Designing a nanobody against a Paenibacillus MarR family regulator

The surface covered by this nanobody is made of two loops, the strands beside them and the edges of nearby helices. It mixes nonpolar side chains with acidic and basic ones. The target is a DNA-binding transcriptional regulator of the MarR family from Paenibacillus, and the chain shown may be just one domain of it.

Target sequence: MQGDRGEGHPLGRLILELRRLERNPRHYGGIGPLTPTEIHTIDAIGREEGILMSELAARLGITKGAASQMIGRLEAKALVRRTPHPGDSRSVIVSLEEQGKVAHKAHEELHRSFYNHLRSELGAEGIRTFEEGVEKFIAFLRK

Starting nanobody: QVQLVESGGGLVQPGRSLRLSCAASGYSLSRAFVAWYRQAPGKQRELVASITRDNKGYYADSVKGRFTISRDNGKNTVYLQMNSLKPEDTAVYYCNVITRNYWGQGTQVTVSS

Computed backbone of the complex, before any changes:
């Protein structure tokens, strides 16, 4: 229910840490600095084929305009590129450049390392419980 | 080395069907944005159809309702099913991976009596 030091609930502390990371972004595979929002965007684009801008916006839960601005910033960092969709001049395919792929791979490795650590601490059942809790929290926030 | 190889072209009578194949080696088409283009003699290359990573198809007005683009990930192949062929469909048909700008060599389709 509460932390033993009175610092607040674990979810509250998580929120504060995410805000700290946004102000102090990290490097991924030597690529960066990238905020959590930026590396999550790179993750959503994927290393191989790219994604329509409209689909990217939907995955991120933001407007197409906001996604376009985010992509503009990542383009300025040479991490992504836009390719016009040949069947619809208003549609754009977003894909990773080589440095964006390096960042994506490093982020995947970080996630894998995190889960390996959790597995050693909690076991397979503990991982399932953790993921279930996260999914329930996400569902609560969407209400 | 990435290669795209088109096949399935040929000479057919108006009203008949053909299925073109674009098989890839050295590259996975499973989530690729793939397009079919065609070029008739003396004309500019034009888009025929394209397929998104989530298998949504887009079609030129001149072929909509007659042509269908599809993907078979097991064979690493994208297809163009061409029904109710007309003489104006006569062209060399090319396969293209949009985001990488990979092109095949083309396959000739001729629709004539």
């Amino acid at each position: 229910m509460q932390g033993d030091r009175g610092e607040g609930h674990p979810l509250g502390r998580l929120i504060l840490e995410l805000r700290r990371l946004e102000r102090n972004p990290r490097h991924y595979g030597g690529i960066g600095p990238l905020t959590p929002t930026e590396i999550h965007t790179i993750d959503a684009i994927g290393r191989e084929e790219g994604i329509l801008m409209s689909e990217l916006a939907a995955r991120l839960g933001i407007t197409k305009g906001a996604a376009s601005q985010m992509i503009g910033r990542l383009e300025a960092k040479a991490l992504v590129r836009r390719t016009p969709h040949p069947g619809d001049s208003r549609s754009v395919i977003v894909s990773l450049e080589e440095q964006g792929k390096v960042a994506h791979k490093a982020h995947e490795e970080l996630h894998r390392s995190f889960y390996n650590h959790l597995r050693s601490e909690l076991g397979a059942e503990g991982i399932r419980t953790f993921e279930e809790g996260v999914e329930k929290f996400i569902a609560f926030l969407r209400k | 080395q990435v290669q795209l190889v088109e096949s399935g072209g040929g000479l057919v009578q108006p009203g008949r069907s053909l299925r073109l194949s674009c098989a890839a080696s050295g590259y996975s088409l499973s989530r690729a944005f793939v397009a079919w283009y065609r070029q008739a003699p003396g004309k500019q290359r034009e888009l025929v159809a394209s397929i998104t990573r989530d298998n949504k198809g887009y079609y030129a007005d001149s072929v909509k309702g007659r042509f269908t683009i599809s993907r078979d990930n097991g064979k690493n192949t994208v297809y163009l099913q061409m029904n109710s062929l007309k003489p104006e469909d006569t062209a060399v048909y090319y396969c293209n991976v949009i985001t990488r700008n990979y092109w095949g060599q083309g396959t000739q389709v001729t629709v004539s009596s």

Residues are numbered sequentially along each chain, not by an antibody scheme. All structures and binding effects here are model predictions, and experiments might show something different.

At the start, the binder's CDR1 places Tyr27 against target Glu49 and Phe33 against target residues 49 to 52 and Ile93. In CDR2, Arg53 hydrogen-bonds to the backbone of target Gly50, and Tyr58 rests on target His85. Framework Leu47 and CDR3 Ile98 meet target Pro86, while CDR3 Thr99 lies on target Ile93. Each mutant carries one substitution in the binder and is compared with the template, the best design up to that point.

1. Ser28→Ile, in CDR1, ranks about level with the template. Serine only grazes target Glu49, and isoleucine makes no lasting contact. The added nonpolar bulk apparently finds nothing to lie against, and Ser28 stays.

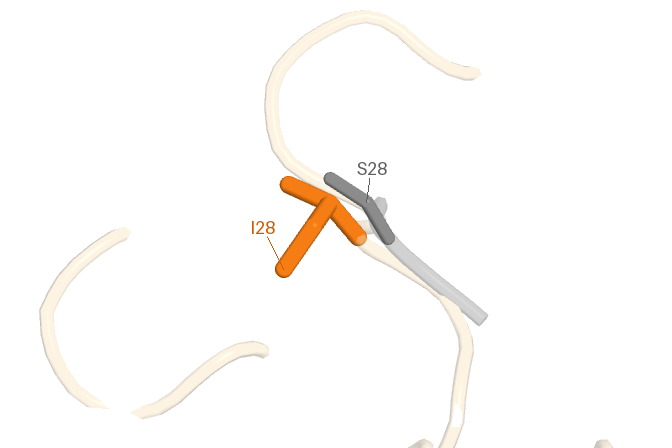
Ser28→Ile, with no target residue near enough to draw; close-ups show the old side chain in gray, the new one in orange and target residues in blue. These views use one predicted model apiece and draw its polar contacts as dashes; the discussion ignores those that don't recur across predictions.

2. Ser50→Asn, in CDR2, ranks lower. Serine lightly brushes target His85, whereas the mutant cannot be placed on the target with confidence, so its contacts are unknown. One possibility is that the larger amide does not fit so near the target loop. Serine is retained.

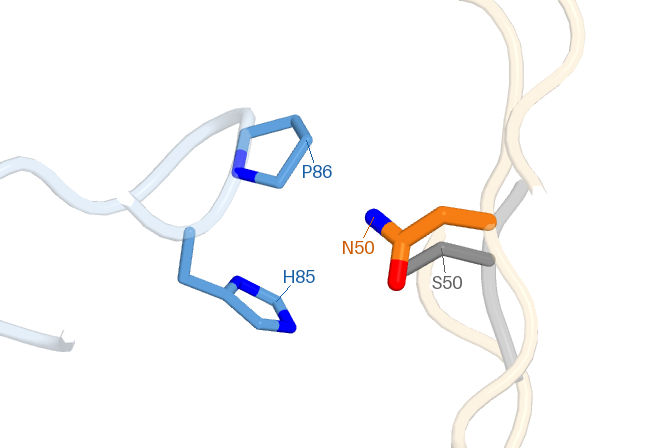
Ser50→Asn beside target His85 and Pro86.

3. Asp54→Arg, in CDR2, leaves the ranking essentially unchanged. Aspartate sits near the like charge of target Glu55, so reversing the charge could in principle turn repulsion into attraction. The arginine hardly reaches Glu55, however, and forms no salt bridge. The template keeps Asp54.

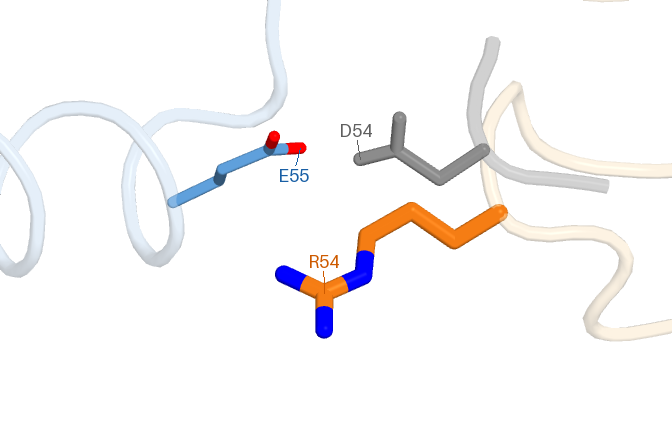
Asp54→Arg with target Glu55.

4. With Ile98→Glu, in CDR3, the mutant ranks lower. Isoleucine packs against target Pro86, and with glutamate no reliable binding pose emerges. A proline ring offers a carboxylate no hydrogen bond or countercharge, so the likely cost is putting a charge where a nonpolar contact was. The substitution is dropped.

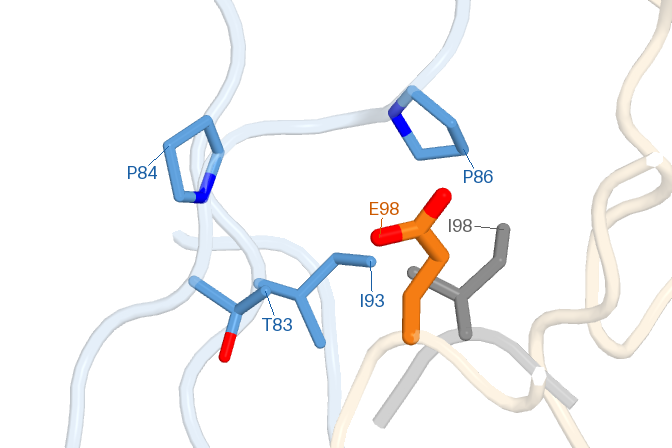
Ile98→Glu among target Thr83, Pro84, Pro86 and Ile93.

5. Tyr58→Phe, in CDR2, makes no appreciable difference to the ranking. Phenylalanine keeps the packing on target His85 and also touches target Asp88. The two side chains differ only by a hydroxyl, which therefore seems to contribute little. Tyr58 remains.

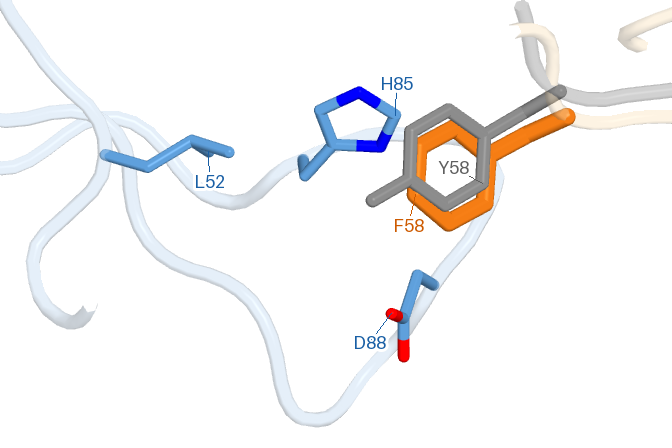
Tyr58→Phe near target Leu52, His85 and Asp88.

6. Arg53→Thr, in CDR2, ranks about the same. Arginine hydrogen-bonds to the backbone of target Gly50 but lies near the positive charge of target Arg59. Threonine has neither interaction and only skims target Glu48 and Gly50. Elsewhere, binder Thr99 gains packing on target Ser95, and binder Asp54 is no longer close to target Glu55. Gains and losses may cancel, and arginine stays.

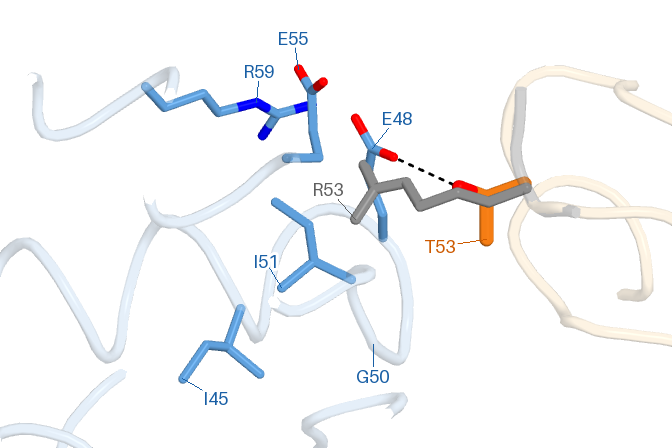
Arg53→Thr with target Glu48, Gly50, Glu55 and Arg59 among the residues drawn.

7. Thr99→Val, in CDR3, ranks higher. Threonine packs on target Ile93 and makes a backbone hydrogen bond to target Arg81; valine keeps the packing without that bond. Valine has nearly the same shape, with a methyl in place of the hydroxyl, and probably makes a better neighbour for the nonpolar isoleucine. This mutant becomes the template.

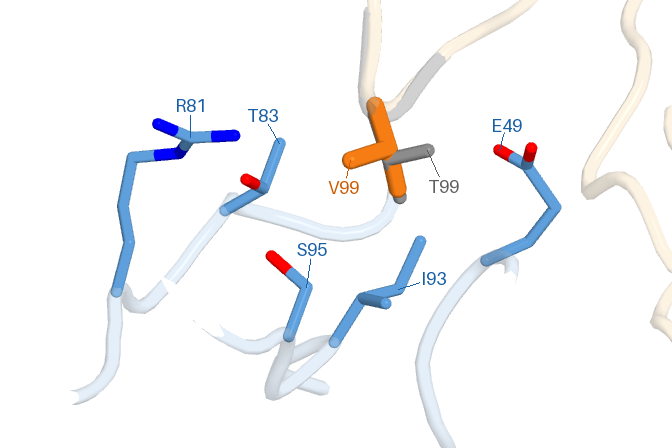
Thr99→Val near target Arg81, Thr83, Ile93 and Ser95.

8. Arg53→Glu ranks alongside the new template. The hydrogen bond to target Gly50 and the like-charge approach to target Arg59 both go, leaving glancing contacts with target Gly50, Ile51, Leu52 and Glu55. Binder Tyr27 also loses its packing on target Glu49. Positive, neutral and negative residues fare alike at this position, which suggests that its charge is not decisive. Arg53 is kept.

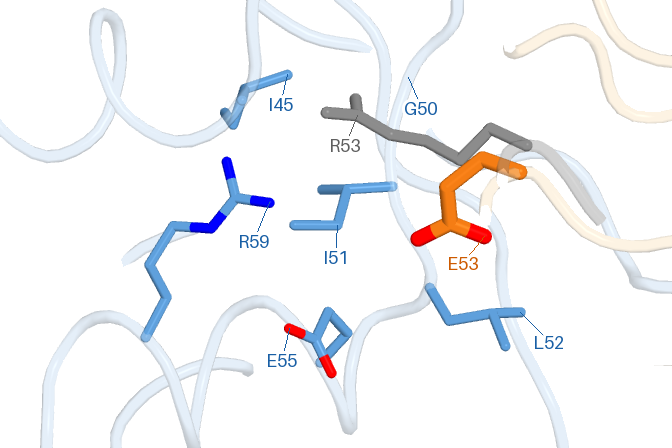
Arg53→Glu with target Gly50, Ile51, Leu52, Glu55 and Arg59.

9. Phe33→Val, in CDR1, ranks far lower. In the template, the phenyl ring lies across target Ile51, Leu52 and Ile93, a nonpolar patch formed by a loop and a strand. The valine mutant has no dependable pose. Valine is also hydrophobic but is probably too short to span the patch, which points to the ring as an anchor. Phe33 stays.

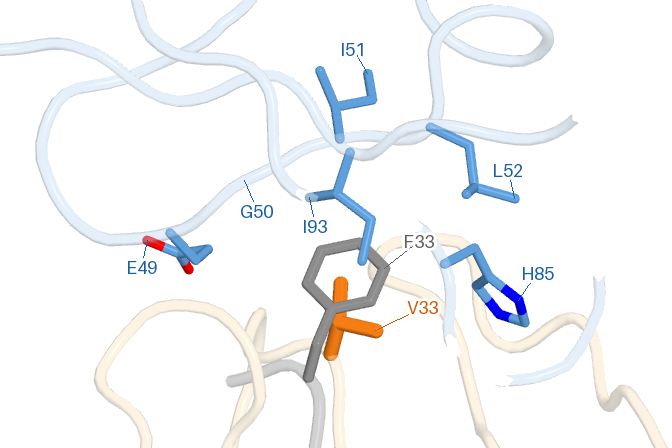
Phe33→Val with target Ile51, Leu52, His85 and Ile93 among its neighbours.

10. For Asp54→Gly, the ranking holds steady. Removing the side chain ends the like-charge approach to target Glu55 and leaves no persistent contact. As with arginine here, relieving the apparent repulsion brings no benefit, so it is probably weak. The template is unchanged.

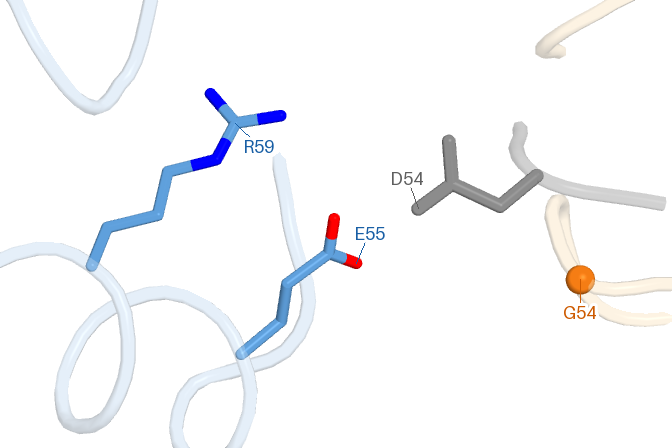
Asp54→Gly near target Glu55 and Arg59.

11. Ile98→Leu ranks lower. Leucine still packs on target Pro86, but the neighbouring binder Val99 loses its contact with target Ile93. Leucine has the same volume as isoleucine and branches one carbon farther from the backbone, which may shift how CDR3 sits. Hydrophobicity alone seems insufficient here, and leucine is not adopted.

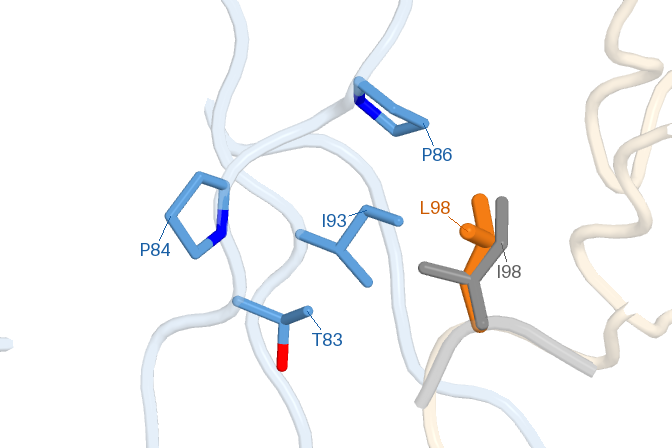
Ile98→Leu among target Thr83, Pro84, Pro86 and Ile93.

12. Gly57→Ala, in CDR2, ranks neither higher nor lower. Neither residue makes a stable contact with the target. The added methyl appears to be tolerated away from the interface, and glycine is retained.

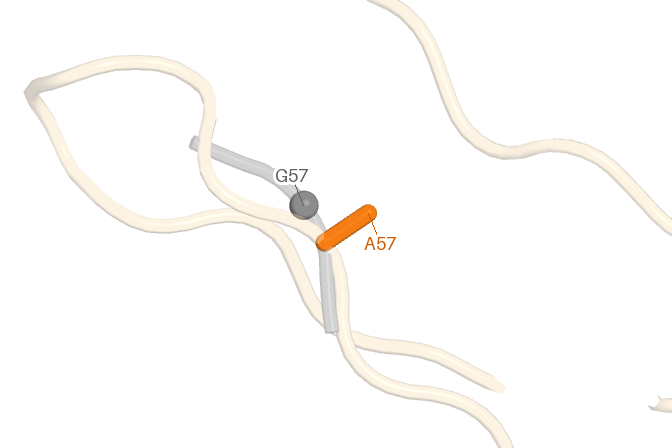
Gly57→Ala, with no target residue close enough to be drawn.

13. Tyr58→His comes out about even with the template. The smaller, more polar ring packs on target His85 as tyrosine does. Together with the phenylalanine mutant, this suggests that a flat ring of several kinds can serve here. The template keeps tyrosine.

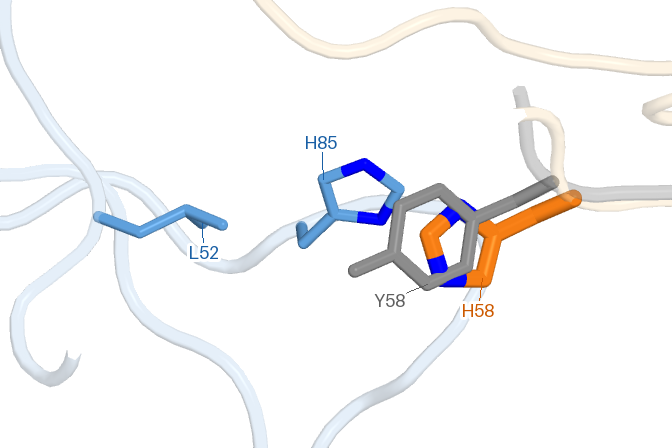
Tyr58→His beside target Leu52 and His85.

14. Arg100→Lys, in CDR3, does not move the ranking appreciably. In the current template, arginine hydrogen-bonds to the backbone of target Glu48 and lies near the like charge of target Lys101. Lysine loses the bond and remains close to that charge, so the bond seems to count for little. Arg100 stays.

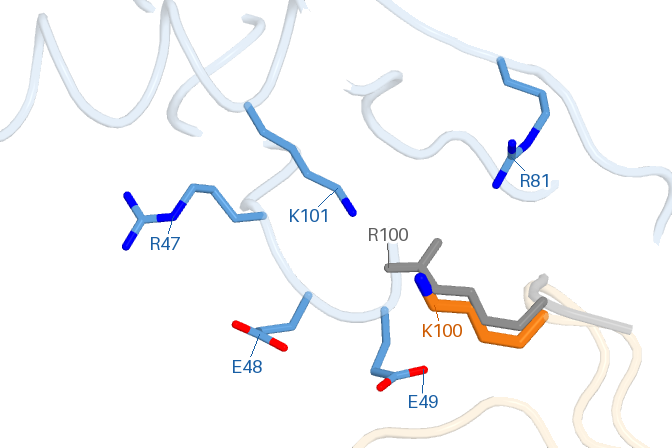
Arg100→Lys with target Glu48, Arg81 and Lys101 among the residues drawn.

15. Asp54→Glu ranks on a par with the template. The longer acid is still near target Glu55. Elsewhere, binder Phe33 gains packing on target His85, binder Tyr58 reaches target Asp88, and binder Val99 makes a backbone hydrogen bond to target Arg81. Additional contacts need not raise the ranking, and the substitution is not carried forward.

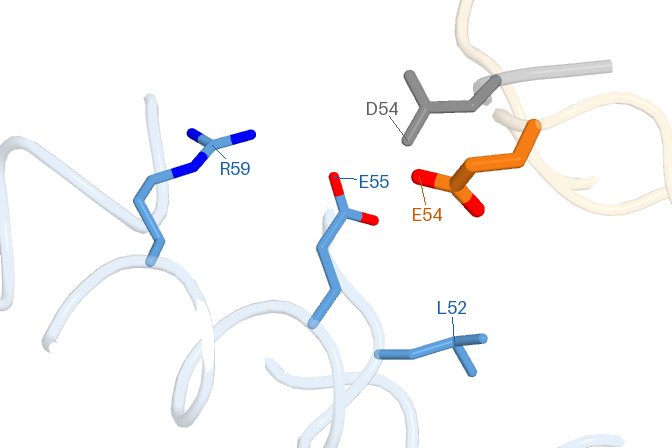
Asp54→Glu near target Leu52, Glu55 and Arg59.

16. Ile98→Val ranks higher. Valine keeps the packing on target Pro86, and other binder residues close in: Phe33 packs on target His85, Ala35 packs on Pro86, and Ser50 hydrogen-bonds to the Pro86 backbone. Valine shares isoleucine's branch next to the backbone but is one carbon smaller, which may let the target loop settle closer. That reading also fits the lower ranks of leucine and glutamate, which both lack this branch. The template now carries Val98 and Val99.

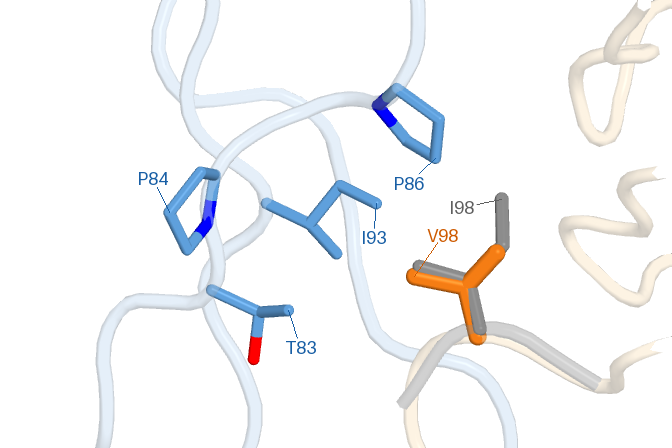
Ile98→Val among target Thr83, Pro84, Pro86 and Ile93.

17. With Thr52→Asp, in CDR2, the mutant ranks higher. Threonine scarcely touches target His85, whereas aspartate both packs against it and hydrogen-bonds to it. Binder Arg53 gains packing on target Ile51, while binder Ala35 and Ser50 lose their contacts with target Pro86. A carboxylate is a good acceptor for a histidine NH, and this pairing plausibly outweighs the losses. Asp52 is carried forward.

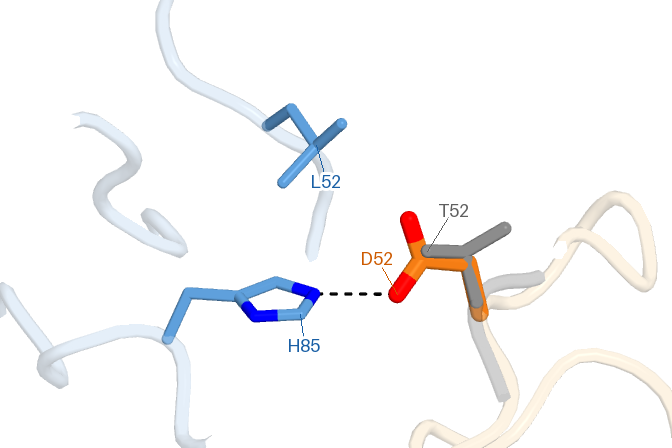
Thr52→Asp beside target Leu52 and His85.

The best design overall combines Thr52→Asp, Ile98→Val and Thr99→Val. It ranks far higher than the starting nanobody, and its interface is predicted with moderate confidence.

Final nanobody: QVQLVESGGGLVQPGRSLRLSCAASGYSLSRAFVAWYRQAPGKQRELVASIDRDNKGYYADSVKGRFTISRDNGKNTVYLQMNSLKPEDTAVYYCNVVVRNYWGQGTQVTVSS

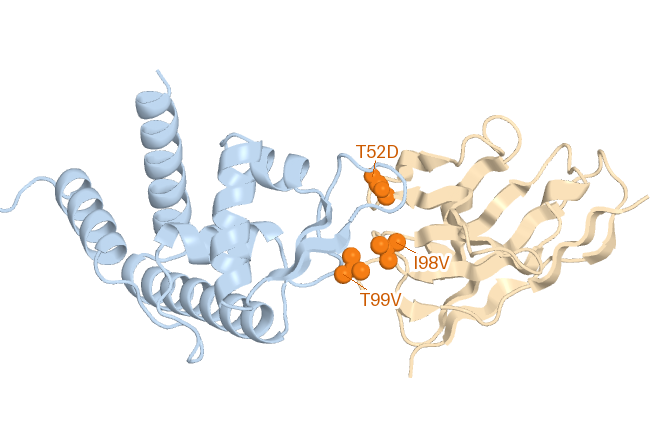
The whole final complex, with the target in pale blue, the binder in pale orange and the side chains that differ from the start as orange spheres.

The predictions favor a binder that covers the target's nonpolar patch of Ile51, Leu52 and Ile93 while holding the loop that bears His85 and Pro86. The patch appears to need a large side chain, supplied by binder Phe33. Target His85 is best served by the hydrogen-bonding Asp52, with a ring at binder position 58 alongside. Target Pro86, also touched by binder Leu47, suits a compact branched residue at position 98, valine above all. Valine is also preferred to threonine at binder position 99, although its contact with target Ile93 does not persist in the final model. Binder Tyr27 and Ala32 cover target Glu49, but neither is tested by substitution.

The changes to avoid, on these predictions, are shrinking binder Phe33 to valine, putting glutamate or leucine at position 98, and enlarging Ser50 to asparagine. The substitutions tried at binder positions 28, 53, 54, 57 and 100 make little difference, even those that remove a nearby like charge. Predicted binding to this surface responds mainly to close nonpolar fit and a well-placed partner for target His85.